The target was the bacterial chemotaxis protein CheW: MKEAANIEQDPLTEDQHLQLVAFRLGREEYAVNILNVQEINRFSDITRVPNAPLYVEGVINLRGRVIPVMNLRTRFDLQDKTRDRESRIMVVDVDGMTFGILVDSVTEVLSVSSGGIKPPPALTPDKHSEYIKGISKNGDRLIILLDLEKLTGDNKGIRSDGNTN

The starting binder was a nanobody, numbered sequentially along its chain: DVQLVESGGGVVQPGGSLRLSCVASGYTFGASESGWYRQAPGKEREKVAHILKSGTTDYADSAKGRFTISRDESKNTVYLQMNSLRPEDTAAYYCRAIDSDDMLLYWGQGTLVTVSS

Predicted starting complex, target first:
């Protein structure tokens, strides 16, 4: 059980950097791989879809494509929050599926070594711990790396209407 | 609405040159950092060159001495001049813009560069 002890080794490893986009939901900080992020937009009005699952905020029109937007607070059973100027929609692509995620704010783009990402601790298995790919330390901050594939593995209520370009 | 559109890709022989362009609409390049990335088949997307708001440039080792990034604010365009091209430069090339003050991020759809012997 010593593979995670690479924290003592802090070399500048240029070939194994992961670039992450960090964002906030409440007091917690999460991140996704920047290569999955197609764009980050200011919050704008989202067209509600009747009878969609509660975690689907609605859809947006992105240059002629209808993109579903997941409310990530609701997806994680967090109390919803009134949108403000810090709110962002992150448009992500995972295995050809494009969707937006609504977040409280985007904090930064950061580079981490792949060896600096540790598996999540074996704490209480909340029903949402399956969406966690790992945890990165950045000083005193713990940044939770999300597994976007597992976030959409259910596919219920998330659907892109775009077929081909 | 913001859109980045790349152009200038194509097929070229080793040792040749290409100039890529990235034109923005709904966004002003002079207000942000921008850059070029590339992705070869079966590989992860990697940085090629950055240009900061200040005009300072930064290059990947594979691009130094051969590629030049520049910005023409009057045309709202970022360029990548690629010289002395090698087969290893074959990839889809993507433009990216980041507004770090407001944390906005945009990618273009890419332009294909093929360097064939």
């Amino acid at each position: 059980m010593k593979e995670a002890a690479n924290i003592e080794q802090d070399p500048l490893t240029e070939d194994q950097h992961l670039q992450l986009v960090a964002f906030r939901l409440g007091r917690e900080e999460y991140a996704v791989n920047i290569l999955n992020v197609q764009e980050i937009n200011r919050f704008s009005d989202i067209t509600r879809v009747p009878n969609a699952p509660l975690y689907v905020e609605g859809v947006i029109n992105l240059r002629g494509r209808v993109i579903p937007v997941m409310n990530l607070r609701t997806r994680f059973d967090l109390q919803d929050k009134t949108r403000d100027r810090e709110s962002r929609i992150m448009v992500v692509d995972v295995d050809g599926m494009t969707f937006g995620i609504l977040v409280d704010s985007v904090t930064e783009v950061l580079s981490v070594s792949s060896g600096g990402i540790k598996p999540p601790p074996a704490l209480t298995p909340d029903k949402h711990s399956e969406y966690i790919k790992g945890i990165s330390k950045n000083g005193d901050r713990l940044i939770i790396l999300l597994d976007l594939e597992k976030l959409t593995g259910d596919n219920k209520g998330i659907r892109s209407d775009g077929n081909t370009n | 609405d913001v859109q980045l559109v790349e152009s200038g890709g194509g097929v070229v022989q080793p040792g040749g040159s290409l100039r890529l362009s990235c034109v923005a609409s709904g966004y002003t390049f002079g207000a942000s950092e921008s850059g070029w990335y590339r992705q070869a088949p079966g590989k992860e997307r990697e940085k090629v060159a950055h240009i900061l708001k200040s005009g300072t440039t930064d290059y990947a080792d594979s691009a130094k001495g051969r590629f030049t990034i520049s910005r023409d604010e009057s045309k709202n365009t970022v360029y990548l001049q690629m010289n002395s091209l090698r087969p290893e430069d074959t990839a889809a090339y993507y433009c990216r813009a980041i507004d770090s003050d407001d944390m906005l991020l945009y990618w273009g759809q890419g332009t294909l560069v093929t360097v064939s012997s």

All structures and effects on binding described here were computed, and none was measured.

## Mutant 1: D102V+L104F

In the binder's CDR3 loop, D102 formed a salt bridge with CheW's R42 and a hydrogen bond to the backbone of its R88, while L104 lay against CheW's N41 and R42. With D102V+L104F, predicted binding worsened sharply, and no reliable complex emerged. Valine cannot form a salt bridge and phenylalanine needs more room than leucine, so either could have been responsible.

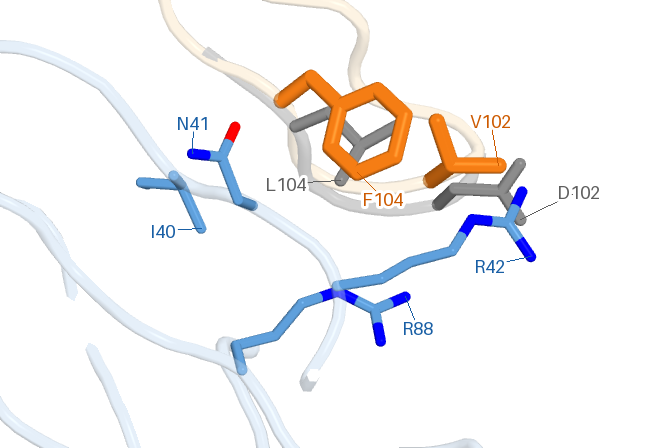
D102V+L104F near CheW's N41, R42 and R88, with old side chains in gray, new ones in orange and target residues in blue. Dashes in these pictures mark polar contacts in a single prediction; some don't hold up in repeat predictions, and the text doesn't count them.

## Mutant 2: E33Y+D58N

Neither E33 in CDR1 nor D58 in CDR2 had a stable contact with the target. Predicted binding went up with E33Y+D58N, which became the working design.

The nanobody repositioned, with Y33 against CheW's I34 and V109, and N58 grazing its Q19. The binder's R96 gained hydrogen bonds to the target backbone at I34 and V37, while L105 and W107 gave up packing against CheW's I34 and Q38, respectively. An aromatic ring plausibly suited that nonpolar patch better than a carboxylate, though the two mutations were not separated.

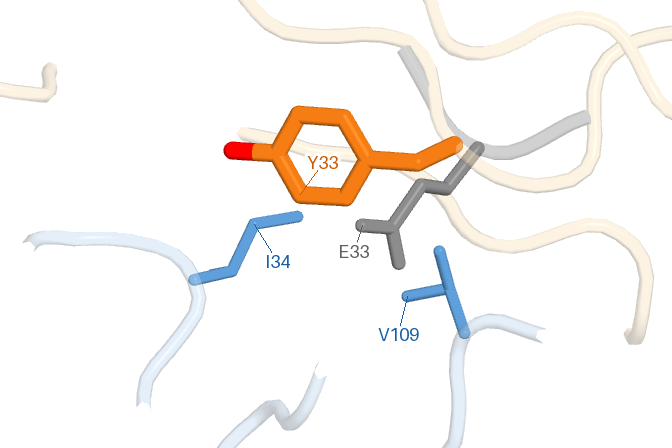
E33Y beside CheW's I34 and V109, with the old binder laid onto the new pose.

## Mutant 3: Y59F+D102P+L104M

Y59 in CDR2 had no regular partner, D102 bonded to the backbone of CheW's R88, and L104 now rested against its N41, R42 and R88. Y59F+D102P+L104M was modelled as a severely compromised binder, with no dependable placement. Proline may have distorted CDR3, or flexible methionine may have fitted less snugly than leucine.

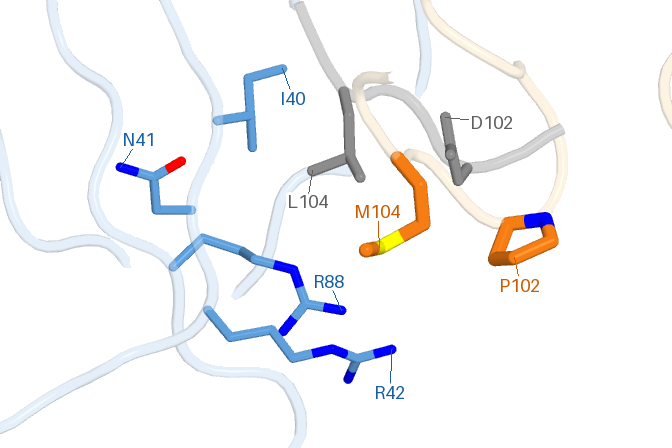
D102P and L104M near CheW's N41, R42 and R88.

## Mutant 4: L105V

L105 in CDR3 lay along CheW's Q38, E39 and I40, with a backbone-to-backbone hydrogen bond to I40. With L105V, the predicted hold loosened greatly, and the complex became uncertain. Valine is still hydrophobic, but it is shorter and branches next to the backbone, which suggests that this site depended on shape.

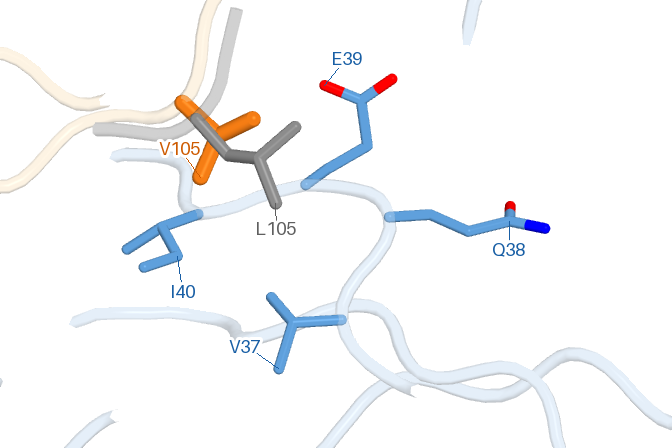
L105V beside CheW's V37, Q38, E39 and I40.

## Mutant 5: H50Q+N58R

Both CDR2 residues met CheW's Q19, H50 closely and N58 lightly. Predicted affinity was down for H50Q+N58R. R58 leaned on Q19 and hydrogen-bonded to the backbone of CheW's H17, but Q50 only brushed Q19. The arginine's new contacts may not have made up for losing the histidine ring.

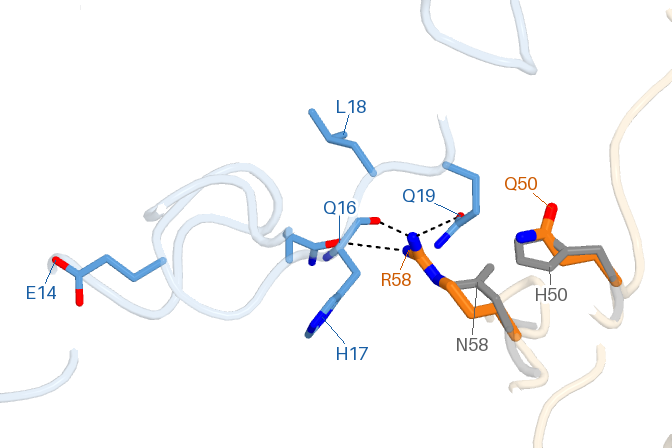
H50Q+N58R near CheW's H17, L18 and Q19.

## Mutant 6: Y33L+N58G+L104E

Y33 covered CheW's I34 and V109, N58 grazed its Q19, and L104 sat against its N41, R42 and R88. The Y33L+N58G+L104E mutant was expected to bind far less avidly than the working design, and had no trustworthy bound structure. Glutamate beside arginines looks attractive on paper, but any benefit may have been outweighed by lost packing at 33 or 104.

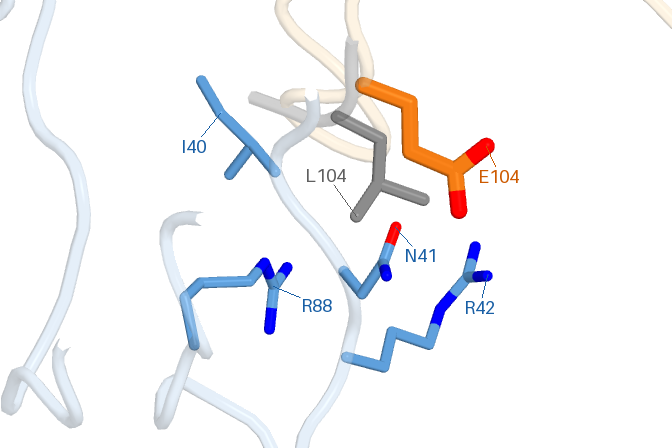
L104E near CheW's N41, R42 and R88.

## Mutant 7: N58R+M103Y+L105F

N58 lightly touched CheW's Q19. In CDR3, M103 lay across the target's V106, T107 and E108, and L105 along its Q38 to I40. Computed binding worsened greatly with N58R+M103Y+L105F, leaving no clear docking position. The rigid rings may have crowded CheW's strands, although N58R could also have contributed.

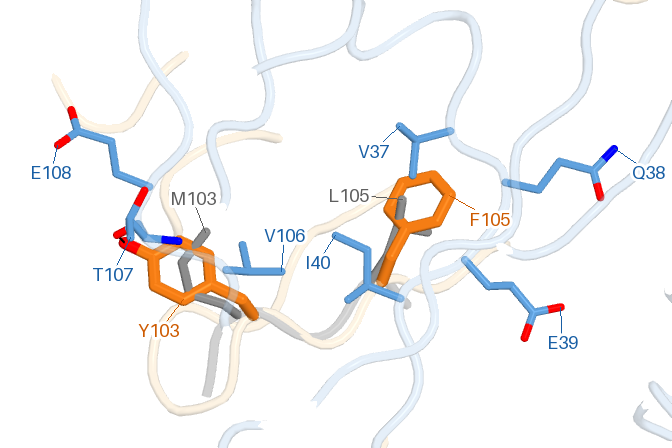
M103Y and L105F near CheW's Q38 to I40 and V106 to E108.

## Mutant 8: I51L+T57W+N58F

Of these CDR2 residues, only N58 reached the target, just brushing Q19. Predicted binding went down with I51L+T57W+N58F. The nanobody moved, and none of the new side chains found a lasting partner. The added aromatic bulk may have disturbed the loop without offering anything in return.

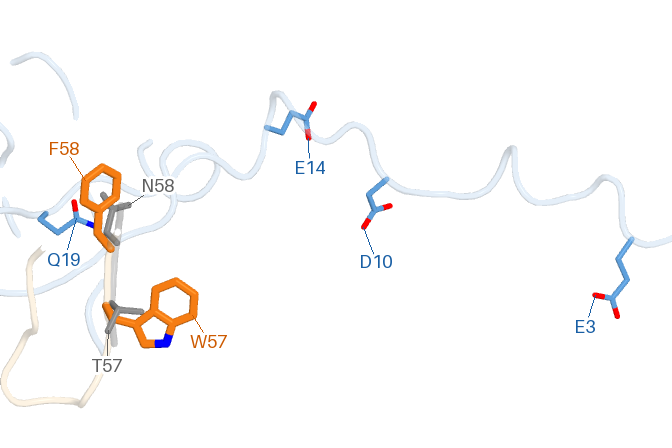
T57W and N58F with CheW's E3, D10, E14 and Q19.

## Mutant 9: H50R+N58L+L104I

H50 and N58 met CheW's Q19, while L104 rested on its N41, R42 and R88. H50R+N58L+L104I behaved as a much weaker binder in the prediction, which could not place it reliably. Isoleucine's different branching may have mattered, but so may the changes around Q19.

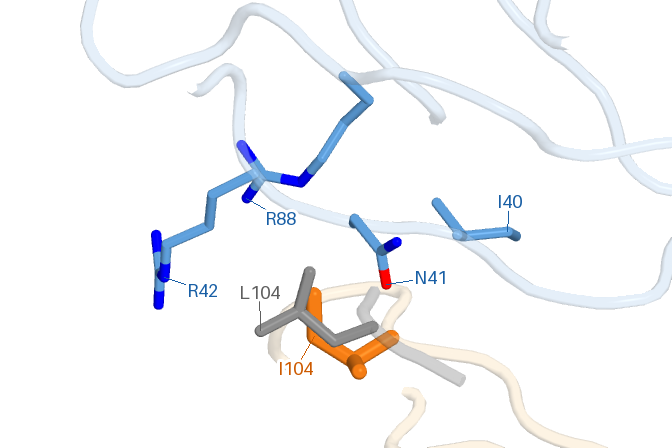
L104I near CheW's N41, R42 and R88.

## Mutant 10: L104R

This mutation changed only the leucine lying against CheW's N41, R42 and R88. With L104R, the expected hold loosened drastically, and no credible complex formed. Repulsion from the target's arginines was plausible. However, mutants with neutral or acidic residues here had also fared badly, albeit with other changes, so losing leucine's fit may have mattered too.

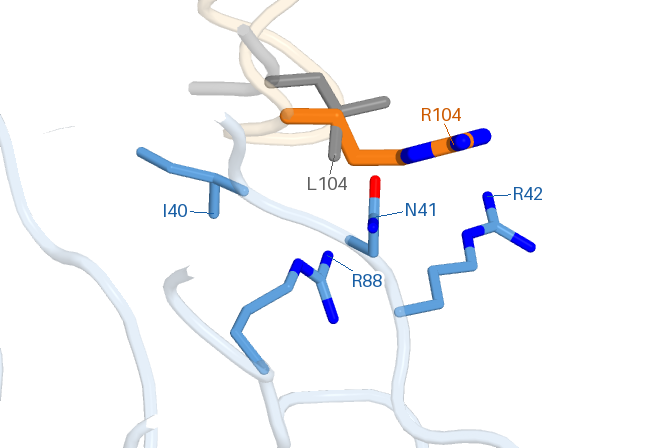
L104R beside CheW's N41, R42 and R88.

## Mutant 11: Y59K+L104F+L105I

Y59 had no stable target contact, whereas L104 and L105 together covered CheW's Q38 to R42, plus R88. Predicted affinity was far down for Y59K+L104F+L105I, and its position on the target was unresolved. Both leucine replacements stayed hydrophobic, again hinting that shape mattered, though Y59K could not be excluded.

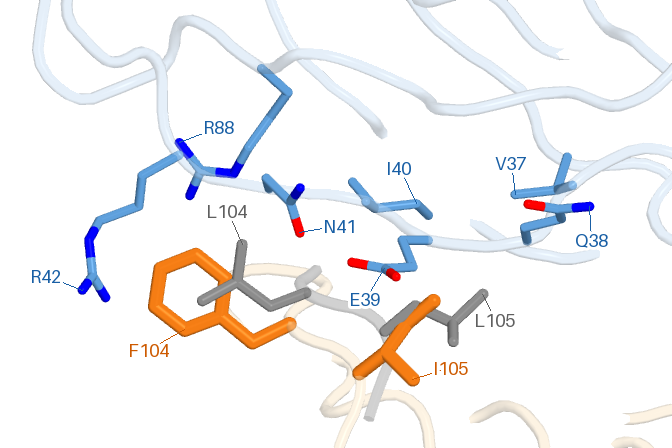
L104F and L105I along CheW's Q38 to R42 and R88.

## Mutant 12: I51E+L104P

I51 did not engage the target, while L104 contacted CheW's N41, R42 and R88. The I51E+L104P mutant was predicted to bind much less avidly, and it lacked a convincing bound arrangement. Proline could have bent the backbone next to L105's hydrogen bond, and glutamate could have unsettled a position that usually faces into the nanobody fold.

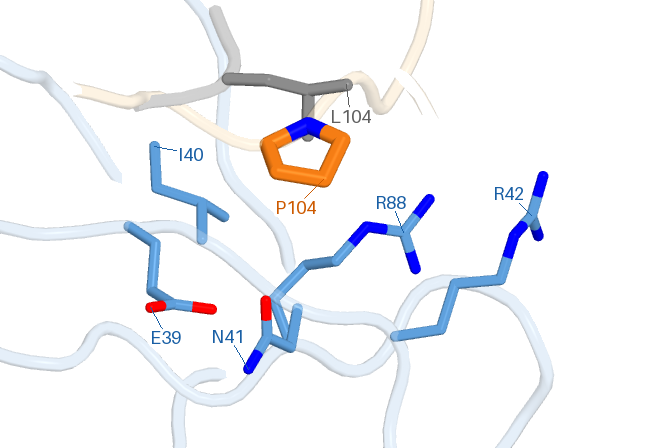
L104P near CheW's I40, N41, R42 and R88.

## Mutant 13: L105Y

L105 ran along CheW's Q38 to I40 and paired with the I40 backbone. Modelled binding worsened sharply with L105Y. Tyrosine touched the same residues, but the nanobody shifted and the backbone pairing disappeared, as did the hydrogen bond from the binder's W107 to the Q38 backbone. With smaller valine also disfavored, leucine seemed to be the size that let the backbones meet.

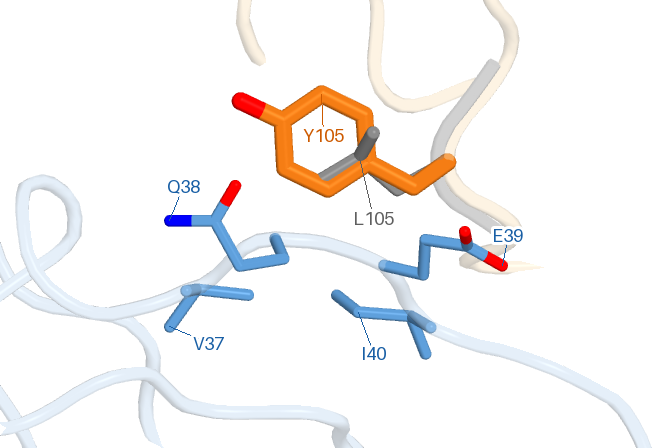
L105Y beside CheW's V37, Q38, E39 and I40.

## Mutant 14: S32A

S32 in CDR1 sat against CheW's V109. Predicted binding went up with S32A, and this became the working design. Alanine only skimmed V109, so added contact did not explain the gain. Removing a polar hydroxyl beside a nonpolar side chain may have helped.

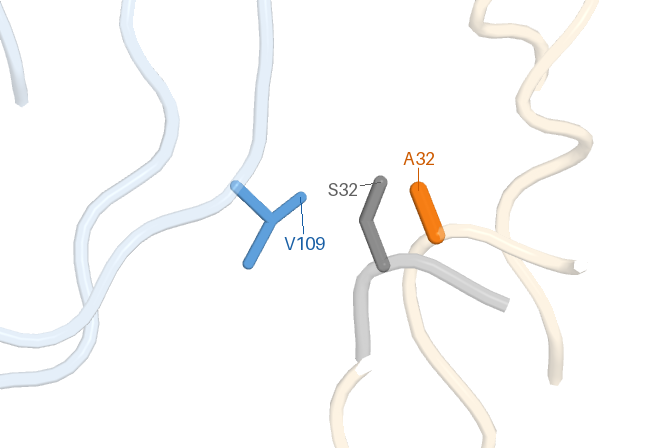
S32A beside CheW's V109.

## Mutant 15: F29V

F29 in CDR1 made no sustained contact with CheW. F29V was modelled as a badly compromised binder.

V29 made none either, but the nanobody settled differently. Y33 left CheW's I34 and V109, and framework residue K47 left its L35. Instead, H50 reached the target's D10 and L12, and L52 also met D10. Phenylalanine probably supported CDR1 from within, helping to position Y33.

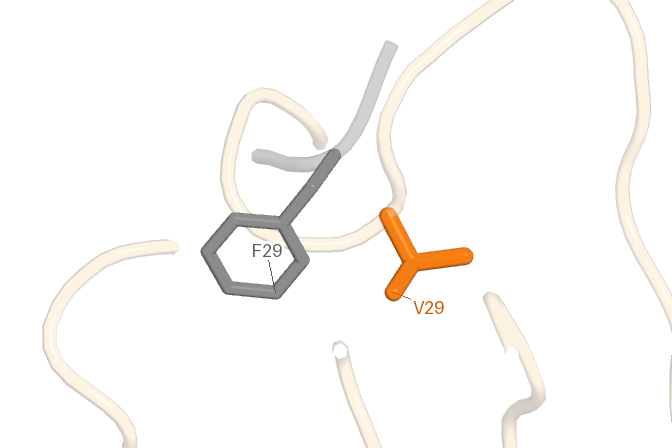
F29V, with the old binder laid onto the new pose and no target residue close enough to draw.

## Mutant 16: H50D+M103I+L104Y

H50 rested on CheW's Q19, M103 on its V106 and E108, and L104 on its N41, R42 and R88. With H50D+M103I+L104Y, the predicted hold loosened greatly.

D50 still met Q19, and Y104 kept N41 and R42, adding a hydrogen bond to R42. But Y104 lost R88, I103 lost E108, and the binder's I98 and K47 left CheW's I40 and L35, respectively. The binder's Y37 picked up L35, while K47 and N58 engaged Q19. These new contacts apparently could not replace the original CDR3 fit.

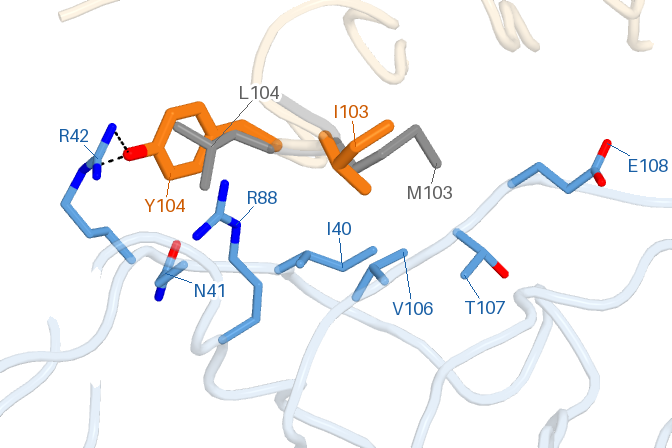
M103I and L104Y near CheW's N41, R42, R88 and V106 to E108.

## Mutant 17: A31S+S54D+D101R

These residues, one in each CDR, all lacked stable target contacts. Predicted affinity was up for A31S+S54D+D101R, which became the working design. The replacements did not engage CheW either, so contacts left the gain unexplained. Loop shape or charge distribution may have played a part, and no single mutation could be credited.

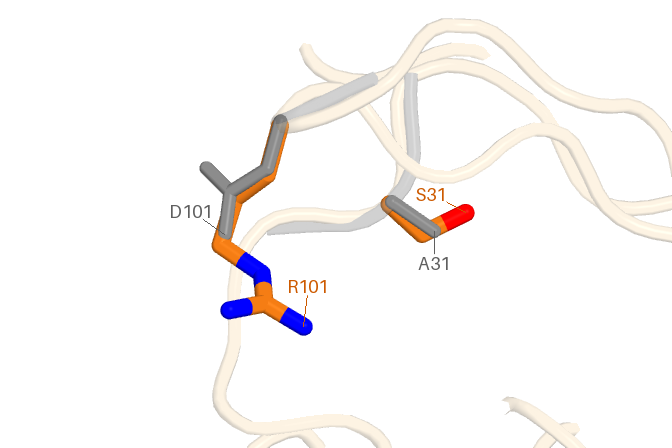
A31S and D101R, with no target residue close enough to draw.

## Mutant 18: A32Y+L52D+L104Q

A32 skimmed CheW's V109, L52 in CDR2 lay against its Q19, L110 and S111, and L104 against its N41, R42 and R88. The A32Y+L52D+L104Q mutant was expected to bind far less avidly, and yielded no reliable complex. Tyrosine may have crowded V109, and making either leucine polar could have cost packing.

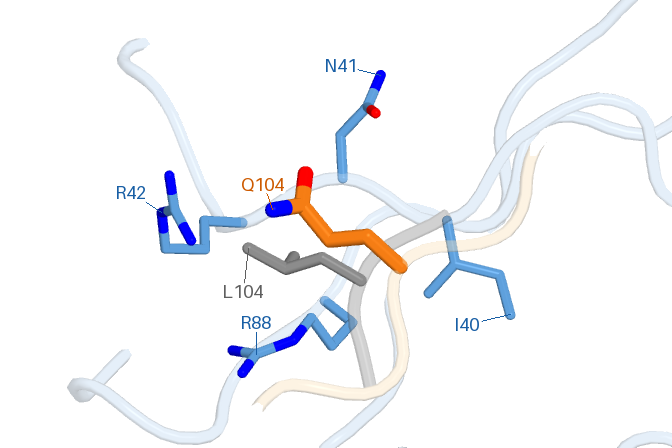
L104Q near CheW's N41, R42 and R88.

## What CheW wants from a binder

The best design was mutant 17, carrying A31S+S32A+E33Y+S54D+D58N+D101R. It had a confidently modelled interface and was predicted to bind far better than the starting nanobody.

Its sequence was: DVQLVESGGGVVQPGGSLRLSCVASGYTFGSAYSGWYRQAPGKEREKVAHILKDGTTNYADSAKGRFTISRDESKNTVYLQMNSLRPEDTAAYYCRAIDSRDMLLYWGQGTLVTVSS

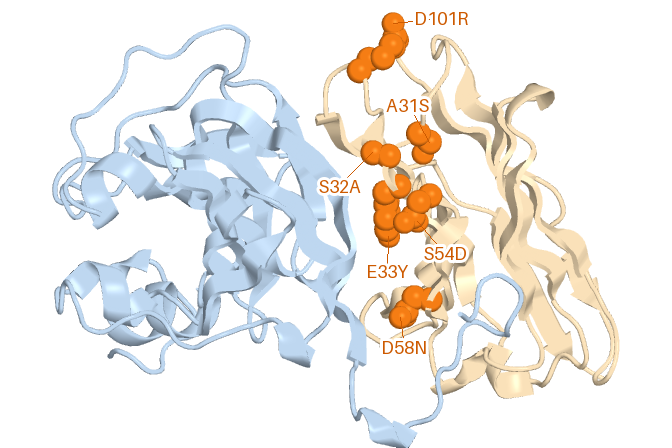
The final complex, with CheW in pale blue, the binder in pale orange and side chains that differ from the start as orange spheres.

The predictions favored keeping CDR3 fitted to CheW's Q38 to R42 strand. That meant leucine at 105, pairing with the I40 backbone, and leucine at 104, against N41, R42 and R88. Every mutant that changed either fared far worse, although only L104R, L105V and L105Y were tested alone. Around them, the binder's I98 covered CheW's I40, and its flexible M103 covered V106 and E108. R96, D102 and W107 supplied hydrogen bonds to the target backbone.

In CDR1, the predictions favored an aromatic Y33 over CheW's I34 and V109, a small nonpolar A32 beside it, and F29 as probable internal support. In CDR2, polar H50 and N58 hydrogen-bonded to CheW's Q19, while hydrophobic L52 lay against Q19, L110 and S111. These CDR2 preferences were less certain, since they were only probed in combinations.

The changes to avoid, by these predictions, were reshaping or charging the CDR3 leucines, shrinking F29, and trading established packing for an extra hydrogen bond.